The target is bacterial holo-[acyl-carrier-protein] synthase, with the sequence: MMKQLGVDIVAVARIRTLGERYGERFLNRVYSASELSTCDRPDRWQCLAGRWAAKEAVIKLLPSRDLPTLREVEIAPGPEGAPIAVIRGTPWFNCSLSISHERDYAVAVAMVIQGEYGSMYESGDS

The starting binder is a nanobody, numbered sequentially along its chain rather than by an antibody scheme: QVQLQESGGGLVQAGGSLRLSCAASGNRFSLYVMGWYRQAPGKEREFVAAIIGETRTYYADSVKGRFTISRDNAKNTVYLQMNSLKPEDTAVYYCASAPPIYWGQGTQVTVSS

Predicted starting complex, target first:
Amino acid sequence: MMKQLGVDIVAVARIRTLGERYGERFLNRVYSASELSTCDRPDRWQCLAGRWAAKEAVIKLLPSRDLPTLREVEIAPGPEGAPIAVIRGTPWFNCSLSISHERDYAVAVAMVIQGEYGSMYESGDS
Amino acid sequence: QVQLQESGGGLVQAGGSLRLSCAASGNRFSLYVMGWYRQAPGKEREFVAAIIGETRTYYADSVKGRFTISRDNAKNTVYLQMNSLKPEDTAVYYCASAPPIYWGQGTQVTVSS
Repeated sequence: MMKQLGVDIVAVARIRTLGERYGERFLNRVYSASELSTCDRPDRWQCLAGRWAAKEAVIKLLPSRDLPTLREVEIAPGPEGAPIAVIRGTPWFNCSLSISHERDYAVAVAMVIQGEYGSMYESGDS
Repeated sequence: QVQLQESGGGLVQAGGSLRLSCAASGNRFSLYVMGWYRQAPGKEREFVAAIIGETRTYYADSVKGRFTISRDNAKNTVYLQMNSLKPEDTAVYYCASAPPIYWGQGTQVTVSS
């Protein structure tokens, strides 16, 4: 059974410490170039911690077989800044995602939204 | 609620090109993620392409370099330019919008060898 709600919280200092200690190797292992570019701003570590939390929250919604890595879950900025989960290059249209952060912590919530027909991961047989 | 109407499908020889259009009704078109899926007989519907915002695009590996998705927010329309078509591209092509996901009725594309 697929879960319908996922949540994750991430300490910003954890992400900053890993980024400062391991640099590009850590960052490229977890984030796409697009995500790194999106977070190239004064609150970079909060932005990156938020995306880490979002990746984790999204993964919690998925069946336990063939789980994507954090790198394979891209958090794209959608219309009006709403984050969109993209899994292995495919946007997950039925996943609603919200990210919030403070100086010390980031949190993300992911929720499966039932549409009229078919999600990418819940499409029925033909 | 949004309503989607595809057009531009048809019969084309391998190596040819087609351009699909998807007209969307409803308000706030610019707030939707738009995409294309396809379904061949006896197969599951599969992702083809999506566009988030004006320039952020995603493609299935099987169509990268051959297909281009774009949108015209003034016309509430999304397009799929399909070049270098192959017989395996034969399918009903569906326009999709999200969130939540809504489907068009589909348009048949047939690529003959």

All structures and effects on binding described here are computational predictions, not measurements.

The first variant carries Pro99Leu in the binder's CDR3 and is predicted to bind far more strongly than the starting design. Pro99 only grazes target Phe93, whereas Leu99 forms a main-chain hydrogen bond with it and packs against target Ser96 and Ile113. Leucine offers both a longer nonpolar side chain and the backbone NH that proline lacks, and either may contribute. This variant becomes the incumbent, the best design so far.

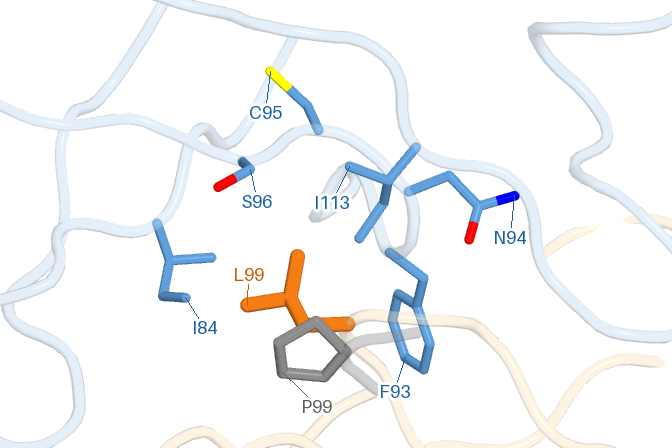
Pro99Leu near target Phe93, Ser96 and Ile113, with the old side chain in gray, the new one in orange and target residues in blue. In every panel, a dashed line is a polar contact in that particular model; a bond that most other predictions lack is treated as absent in the text.

Following Ala50Ile, Ile52Met and Arg56Met in CDR2, the binder is expected to bind much more weakly, and no reliable complex emerges. In the incumbent, Ala50 packs on target Pro91 and Phe93, Ile52 on target Ile84 and Pro91, and Arg56 hydrogen-bonds to the target's helical Ser34 and Thr38. Methionine cannot replace those hydrogen bonds, and isoleucine may crowd position 50, but the effects cannot be separated.

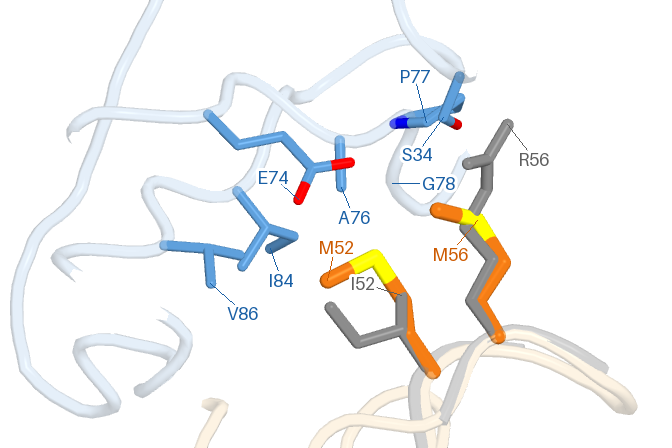
Ile52Met and Arg56Met, laid onto the incumbent's pose, near target Ser34, Pro77 and Ile84.

Modelling suggests that, upon Tyr32Val, Tyr59Phe and Tyr102Pro, the binder loses much of its affinity and has no dependable pose. Tyr32 in CDR1 lies against the target loop at Gly78 and Pro79, while binder Tyr59 and Tyr102 merely brush target Gly89 and Glu116, respectively. Valine may be too short to cover the loop, although a proline at the end of CDR3 could equally disturb the backbone.

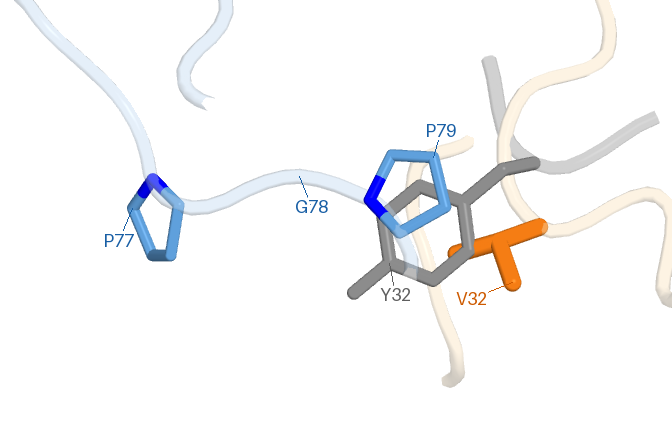
Tyr32Val beside target Pro77, Gly78 and Pro79.

Relative to the incumbent, Ile52Met, Ser97Asp and Ile101Tyr make the predicted interaction far weaker, again leaving the binding mode uncertain. Besides altering the CDR2 contact with target Ile84 and Pro91, the set changes two CDR3 residues near target Phe93: Ser97, which hardly reaches it, and Ile101, which packs on it and on target Asn94. Charge and added bulk may be unwelcome around this nonpolar ring, though no single substitution can be blamed.

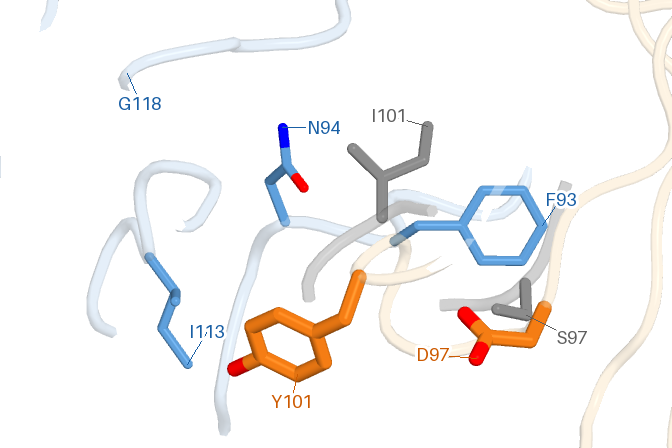
Ile101Tyr and Ser97Asp near target Phe93, Asn94 and Ile113.

The next variant, Pro100Leu in CDR3, is predicted to bind far more weakly than the incumbent. Pro100 rests against target Gly115, and with leucine the binder cannot be placed with confidence. So modest a contact hardly explains the loss. More plausibly, the proline ring restrains CDR3 in a shape that presents the neighbouring Leu99 and Ile101 to the target.

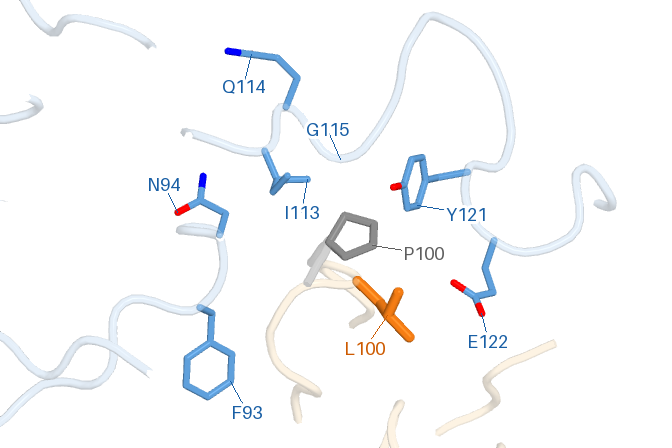
Pro100Leu near target Ile113, Gln114 and Gly115.

Following Met34Val in CDR1, the modelled binding is weaker. Met34 makes only marginal contact with target Phe93, and valine makes no persistent target contact. The more telling changes lie elsewhere: binder Val33 gains target Pro79, but Ala96 loses its packing on target Phe93 and Leu99 its main-chain hydrogen bond. Methionine therefore probably acts indirectly, supporting CDR3 from within the nanobody.

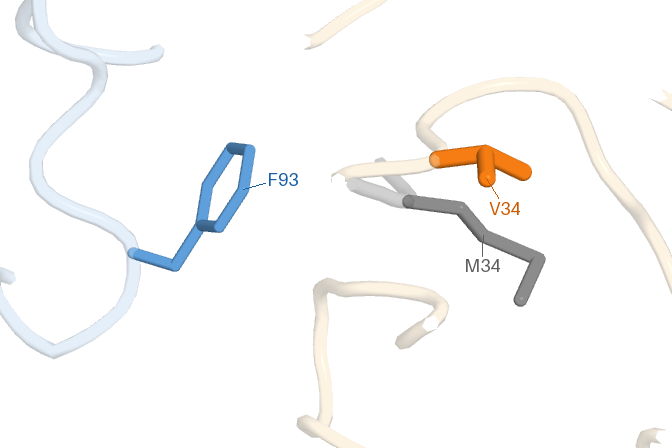
Met34Val with target Phe93.

Modelling suggests that, upon Ile101Pro in CDR3, the binder retains about the same affinity. Proline keeps the contact with target Asn94 but gives up Phe93. Meanwhile, binder Leu99 gains packing on target Asn94 and Cys95, and binder Arg56 exchanges its hydrogen bond to target Thr38 for a salt bridge with Glu74. These changes appear to cancel, and the incumbent keeps Ile101.

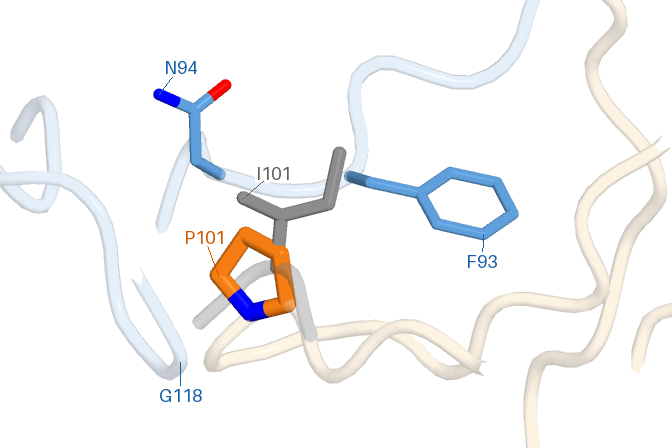
Ile101Pro beside target Phe93 and Asn94.

Relative to the incumbent, Gly35Gln at the end of CDR1 makes the computed interaction much weaker. Glutamine packs on target Phe93, which glycine scarcely touches, but the binder shifts. Its Leu99 picks up target Pro79 and Phe93, while its Tyr37 and Ala50 lose Phe93 and its Val33 loses target Ile84. The absence of a side chain at position 35 seems to leave room for the target's ring, so filling that space displaces other contacts.

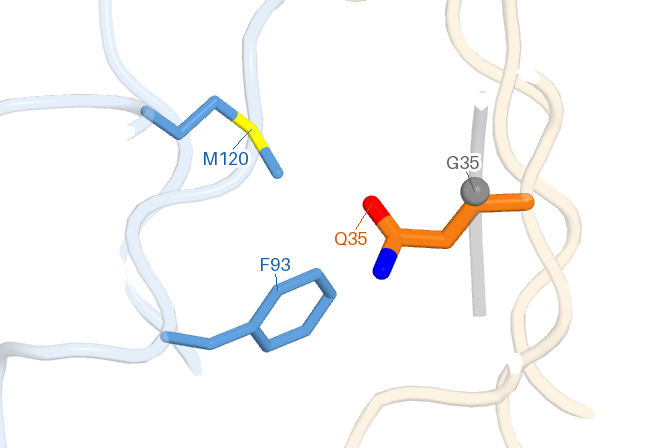
Gly35Gln near target Phe93 and Met120.

A variant combining Tyr58Leu in CDR2 with Ala96Arg and Ala98Ser in CDR3 is predicted to bind far more weakly, with no trustworthy pose. Tyr58 hydrogen-bonds to target Glu74 and packs on that residue and on target Val86, Gly89 and Pro91, while both alanines pack on target Phe93. The set removes a hydrogen-bond donor at one site and adds polar groups at a nonpolar one, and either could be costly.

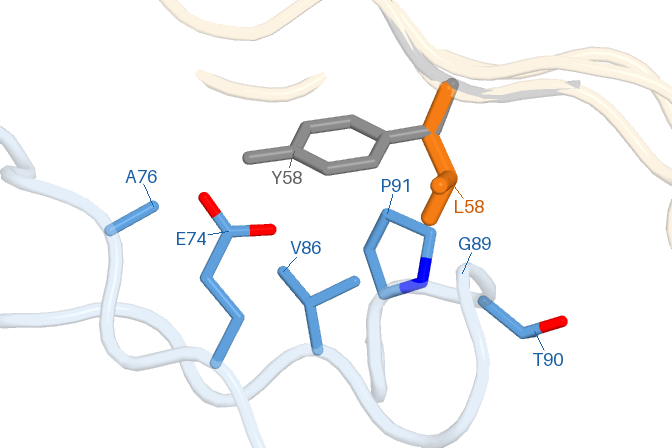
Tyr58Leu, laid onto the incumbent's pose, near target Glu74, Val86 and Pro91.

Following Tyr58His alone, the binder is expected to bind much more weakly, and its position on the target is unresolved. Histidine is aromatic and can donate a hydrogen bond, but it is shorter and more polar than tyrosine. It probably cannot reach the carboxylate of target Glu74 while also covering target Val86 and Pro91.

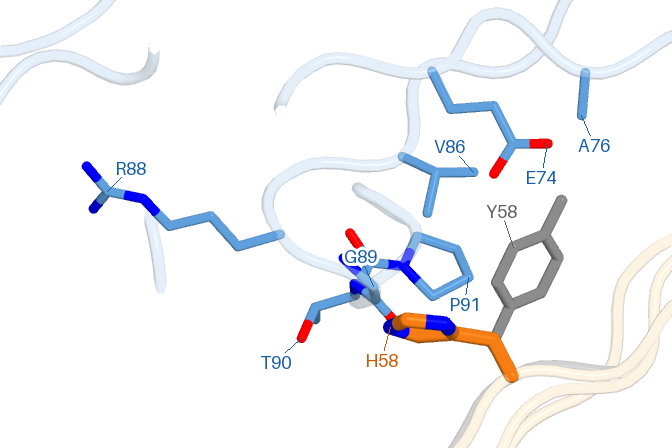
Tyr58His, laid onto the incumbent's pose, near target Glu74, Val86 and Pro91.

Modelling suggests that, upon Glu54Asp in CDR2, the binder gains affinity. Neither residue makes lasting contact with the target, and the only new contact is between binder Leu99 and target Cys95. The shorter acidic side chain may favor a suitable CDR2 turn, but the contacts do not really explain the gain. Asp54 joins Leu99 in the new incumbent.

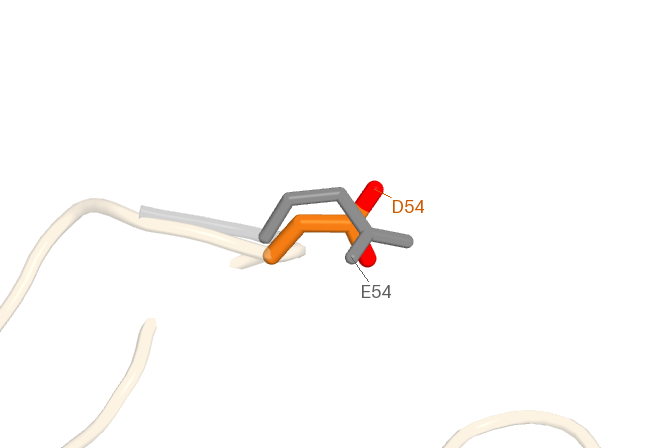
Glu54Asp, with no target residue close enough to be drawn.

Relative to this incumbent, Ala98Arg in CDR3 makes the predicted interaction weaker. Arginine packs on target Phe93 as alanine does, but the adjacent binder Leu99 loses target Cys95. A long, charged side chain apparently adds nothing useful here and may nudge the loop away from the target strand.

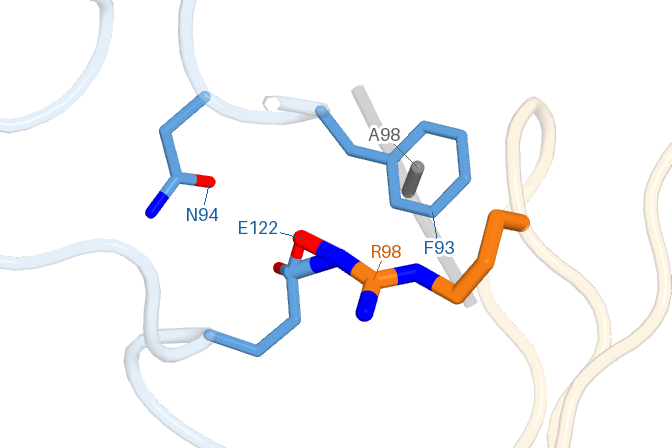
Ala98Arg near target Phe93, Asn94 and Glu122.

Ile101Phe in CDR3 gives a variant computed to bind more weakly than the incumbent. Phenylalanine keeps the packing on target Phe93 and Asn94, extends to target Ile113, Gln114 and Gly115, and replaces a backbone hydrogen bond to target Asn94 with one to Glu116. Binder Leu99 and Trp103 also gain contacts. However, the pose moves: binder Phe29 loses target Pro79, Ile52 loses target Pro91, and Tyr58 loses its hydrogen bond to target Glu74. The larger ring seems to gain peripheral contacts at the expense of more valuable ones.

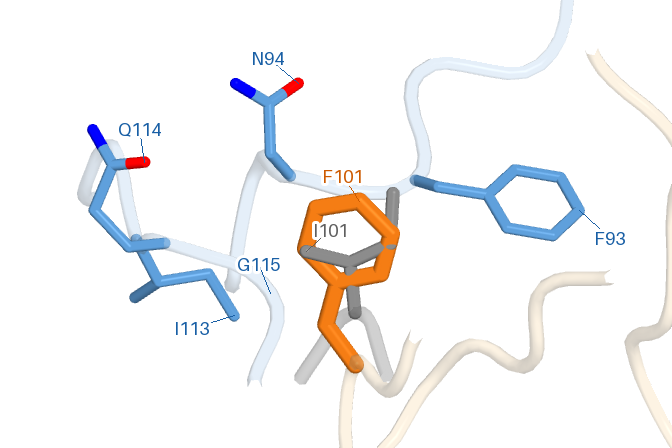
Ile101Phe, with the old binder laid onto the new pose, near target Phe93, Asn94 and Ile113 to Gly115.

Following Tyr32Phe in CDR1 with Ala96Ile and Ala98Gly in CDR3, the binder is predicted to bind more strongly. Phe32 retains target Gly78 and Pro79 and adds Ile84. Ile96 continues to pack on target Phe93, while Gly98 all but withdraws from it. Binder Leu99 gains target Phe93 and Asn94, although Ala50 loses Phe93 and Ile101 loses its backbone hydrogen bond to Asn94. A less polar ring and redistributed bulk around target Phe93 may improve the fit, but the credit belongs to the set, and all three substitutions are carried forward.

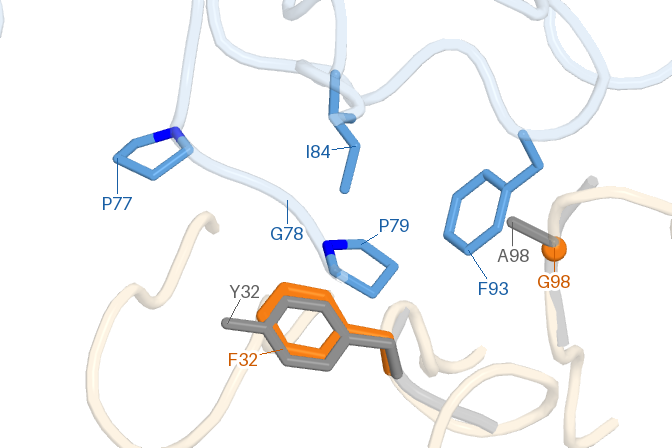
Tyr32Phe and Ala98Gly near target Gly78, Pro79, Ile84 and Phe93.

Modelling suggests that, upon Phe32Asn, Gly98Ala and Ile101Pro, the binder loses affinity. Asn32 touches only target Pro79, giving up Gly78 and Ile84. Ala98 packs on target Phe93 again, but Pro101 and Leu99 both lose it, and binder Tyr58 no longer hydrogen-bonds to target Glu74. A small polar residue plausibly suits the nonpolar patch at position 32 poorly, though it is not tested alone and Pro101 need not be as neutral as in the earlier background.

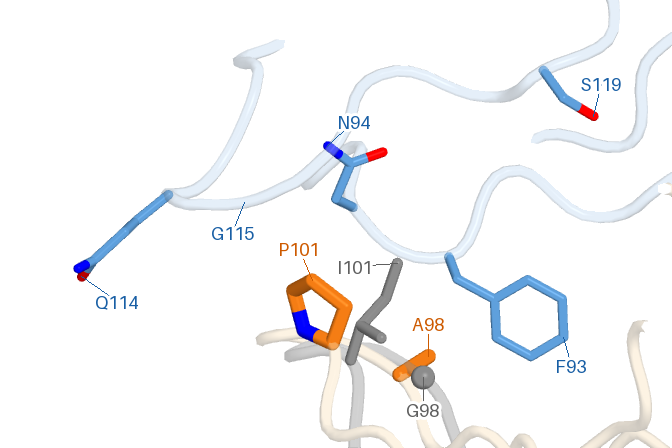
Ile101Pro and Gly98Ala near target Phe93 and Asn94.

Relative to the incumbent, Tyr58Val makes the modelled interaction far weaker and leaves no convincing complex. Valine cannot hydrogen-bond to target Glu74 and offers little surface to target Val86, Gly89 and Pro91. Taken with the histidine result, this suggests that the site needs tyrosine's combination of length, ring and hydroxyl.

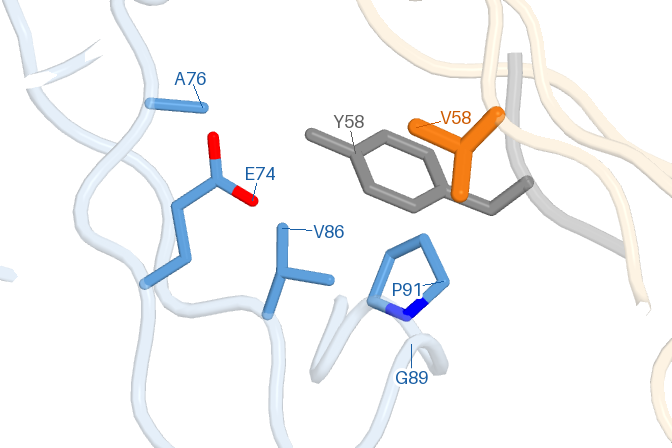
Tyr58Val near target Glu74, Val86, Gly89 and Pro91.

A variant with Ile52Tyr, Ile96Leu and Leu99Ile is predicted to bind far more weakly and yields no reliable pose. In the incumbent, Ile52 sits against target Ile84 and Pro91, Ile96 against target Phe93, and Leu99 along target Phe93 to Cys95. Tyrosine may be too large for the first site, and exchanging leucine and isoleucine moves a branch point, which can matter in close packing. Their separate contributions remain unknown.

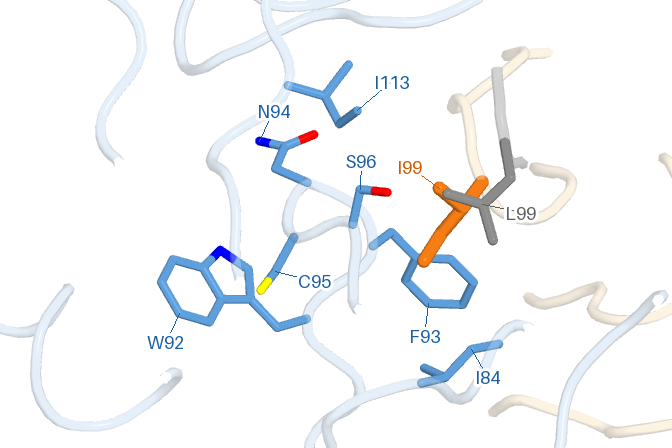
Leu99Ile near target Phe93, Asn94 and Cys95.

Following Phe32Tyr, Ile96Ala and Ile101Phe, the binder is expected to bind much more weakly. Tyr32 keeps only target Pro79, Ala96 still packs on target Phe93, and Phe101 extends beyond target Phe93 and Asn94 to Tyr117 and Gly118. Binder Ala50 regains target Phe93, but Leu99 loses its packing there and Phe29 again loses target Pro79. This echoes the single Ile101Phe variant, although the two reversions may add to the loss.

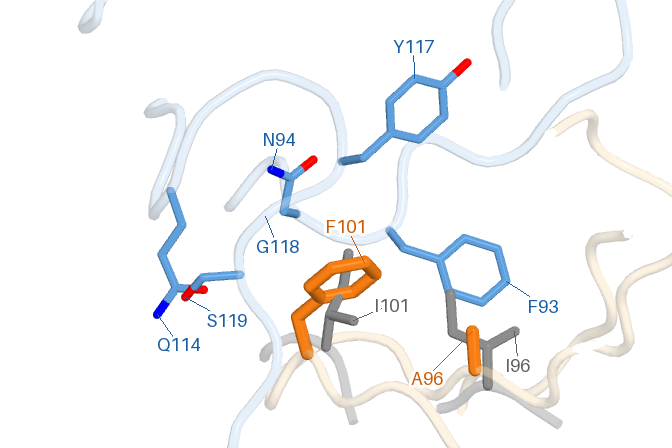
Ile101Phe and Ile96Ala near target Phe93, Asn94, Tyr117 and Gly118.

Modelling suggests that, upon Ile52Met, Tyr58Lys and Leu99Ile, the binder loses much of its affinity. The pose shifts, with Met52 moving to target Val86 and Ile99 to target Ser96, without the main-chain hydrogen bond to Phe93. Lys58 abandons target Glu74 despite their opposite charges and hydrogen-bonds instead to target Ser126 and the backbone of Gly124. Binder Val33 trades target Ile84 for Pro91, while Phe29 loses target Pro79 and Arg56 loses target Ser34. Bonds to the target's C-terminal tail apparently do not compensate for the disrupted central interface.

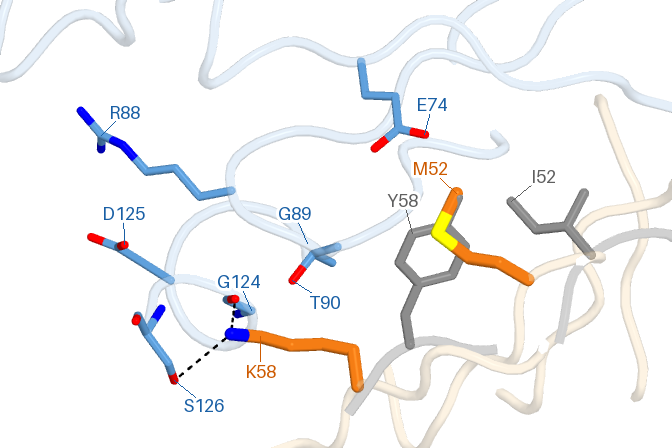
Tyr58Lys and Ile52Met near target Glu74, Gly89, Gly124 and Ser126.

The best design overall carries Tyr32Phe, Glu54Asp, Ala96Ile, Ala98Gly and Pro99Leu. It has a confidently modelled interface and is predicted to bind far more strongly than the starting nanobody. Its sequence is: QVQLQESGGGLVQAGGSLRLSCAASGNRFSLFVMGWYRQAPGKEREFVAAIIGDTRTYYADSVKGRFTISRDNAKNTVYLQMNSLKPEDTAVYYCISGLPIYWGQGTQVTVSS

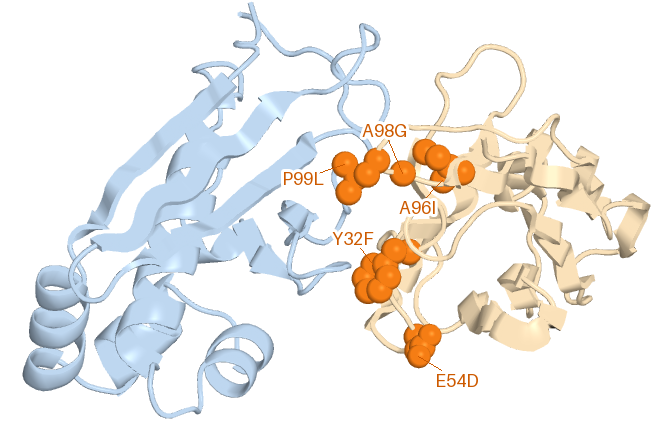
The whole final complex, with the target in pale blue, the binder in pale orange and the side chains that differ from the start as orange spheres.

The predictions favor a binder that surrounds target Phe93 with closely fitted, largely nonpolar side chains, here Val33, Tyr37, Ile96, Leu99 and Ile101. They favor leucine at binder position 99, whose backbone hydrogen-bonds to that residue, and glycine at 35, which seems to leave room for the ring. Binder position 98 does best small, and 101 takes isoleucine or, in one background, proline. Along the target's Gly78 to Glu80 loop and Ile84, the preferred design places the aromatic Phe29 and Phe32, while its Phe47, Ala50 and Ile52 cover target Pro91, although the individual value of these residues is not established.

Among the polar contacts, the predictions most clearly favor binder Tyr58, which bonds to target Glu74 while packing on target Val86 and Pro91, and the best design also retains binder Arg56 against target Ser34. Binder Met34, Asp54 and Pro100 are preferred despite little or no direct contact. The predictions argue against replacing Tyr58 or Pro100, against added bulk at binder positions 35, 98 and 101, and against gaining contacts with the target's C-terminal segment at the cost of those around Glu74, Pro79 and Phe93.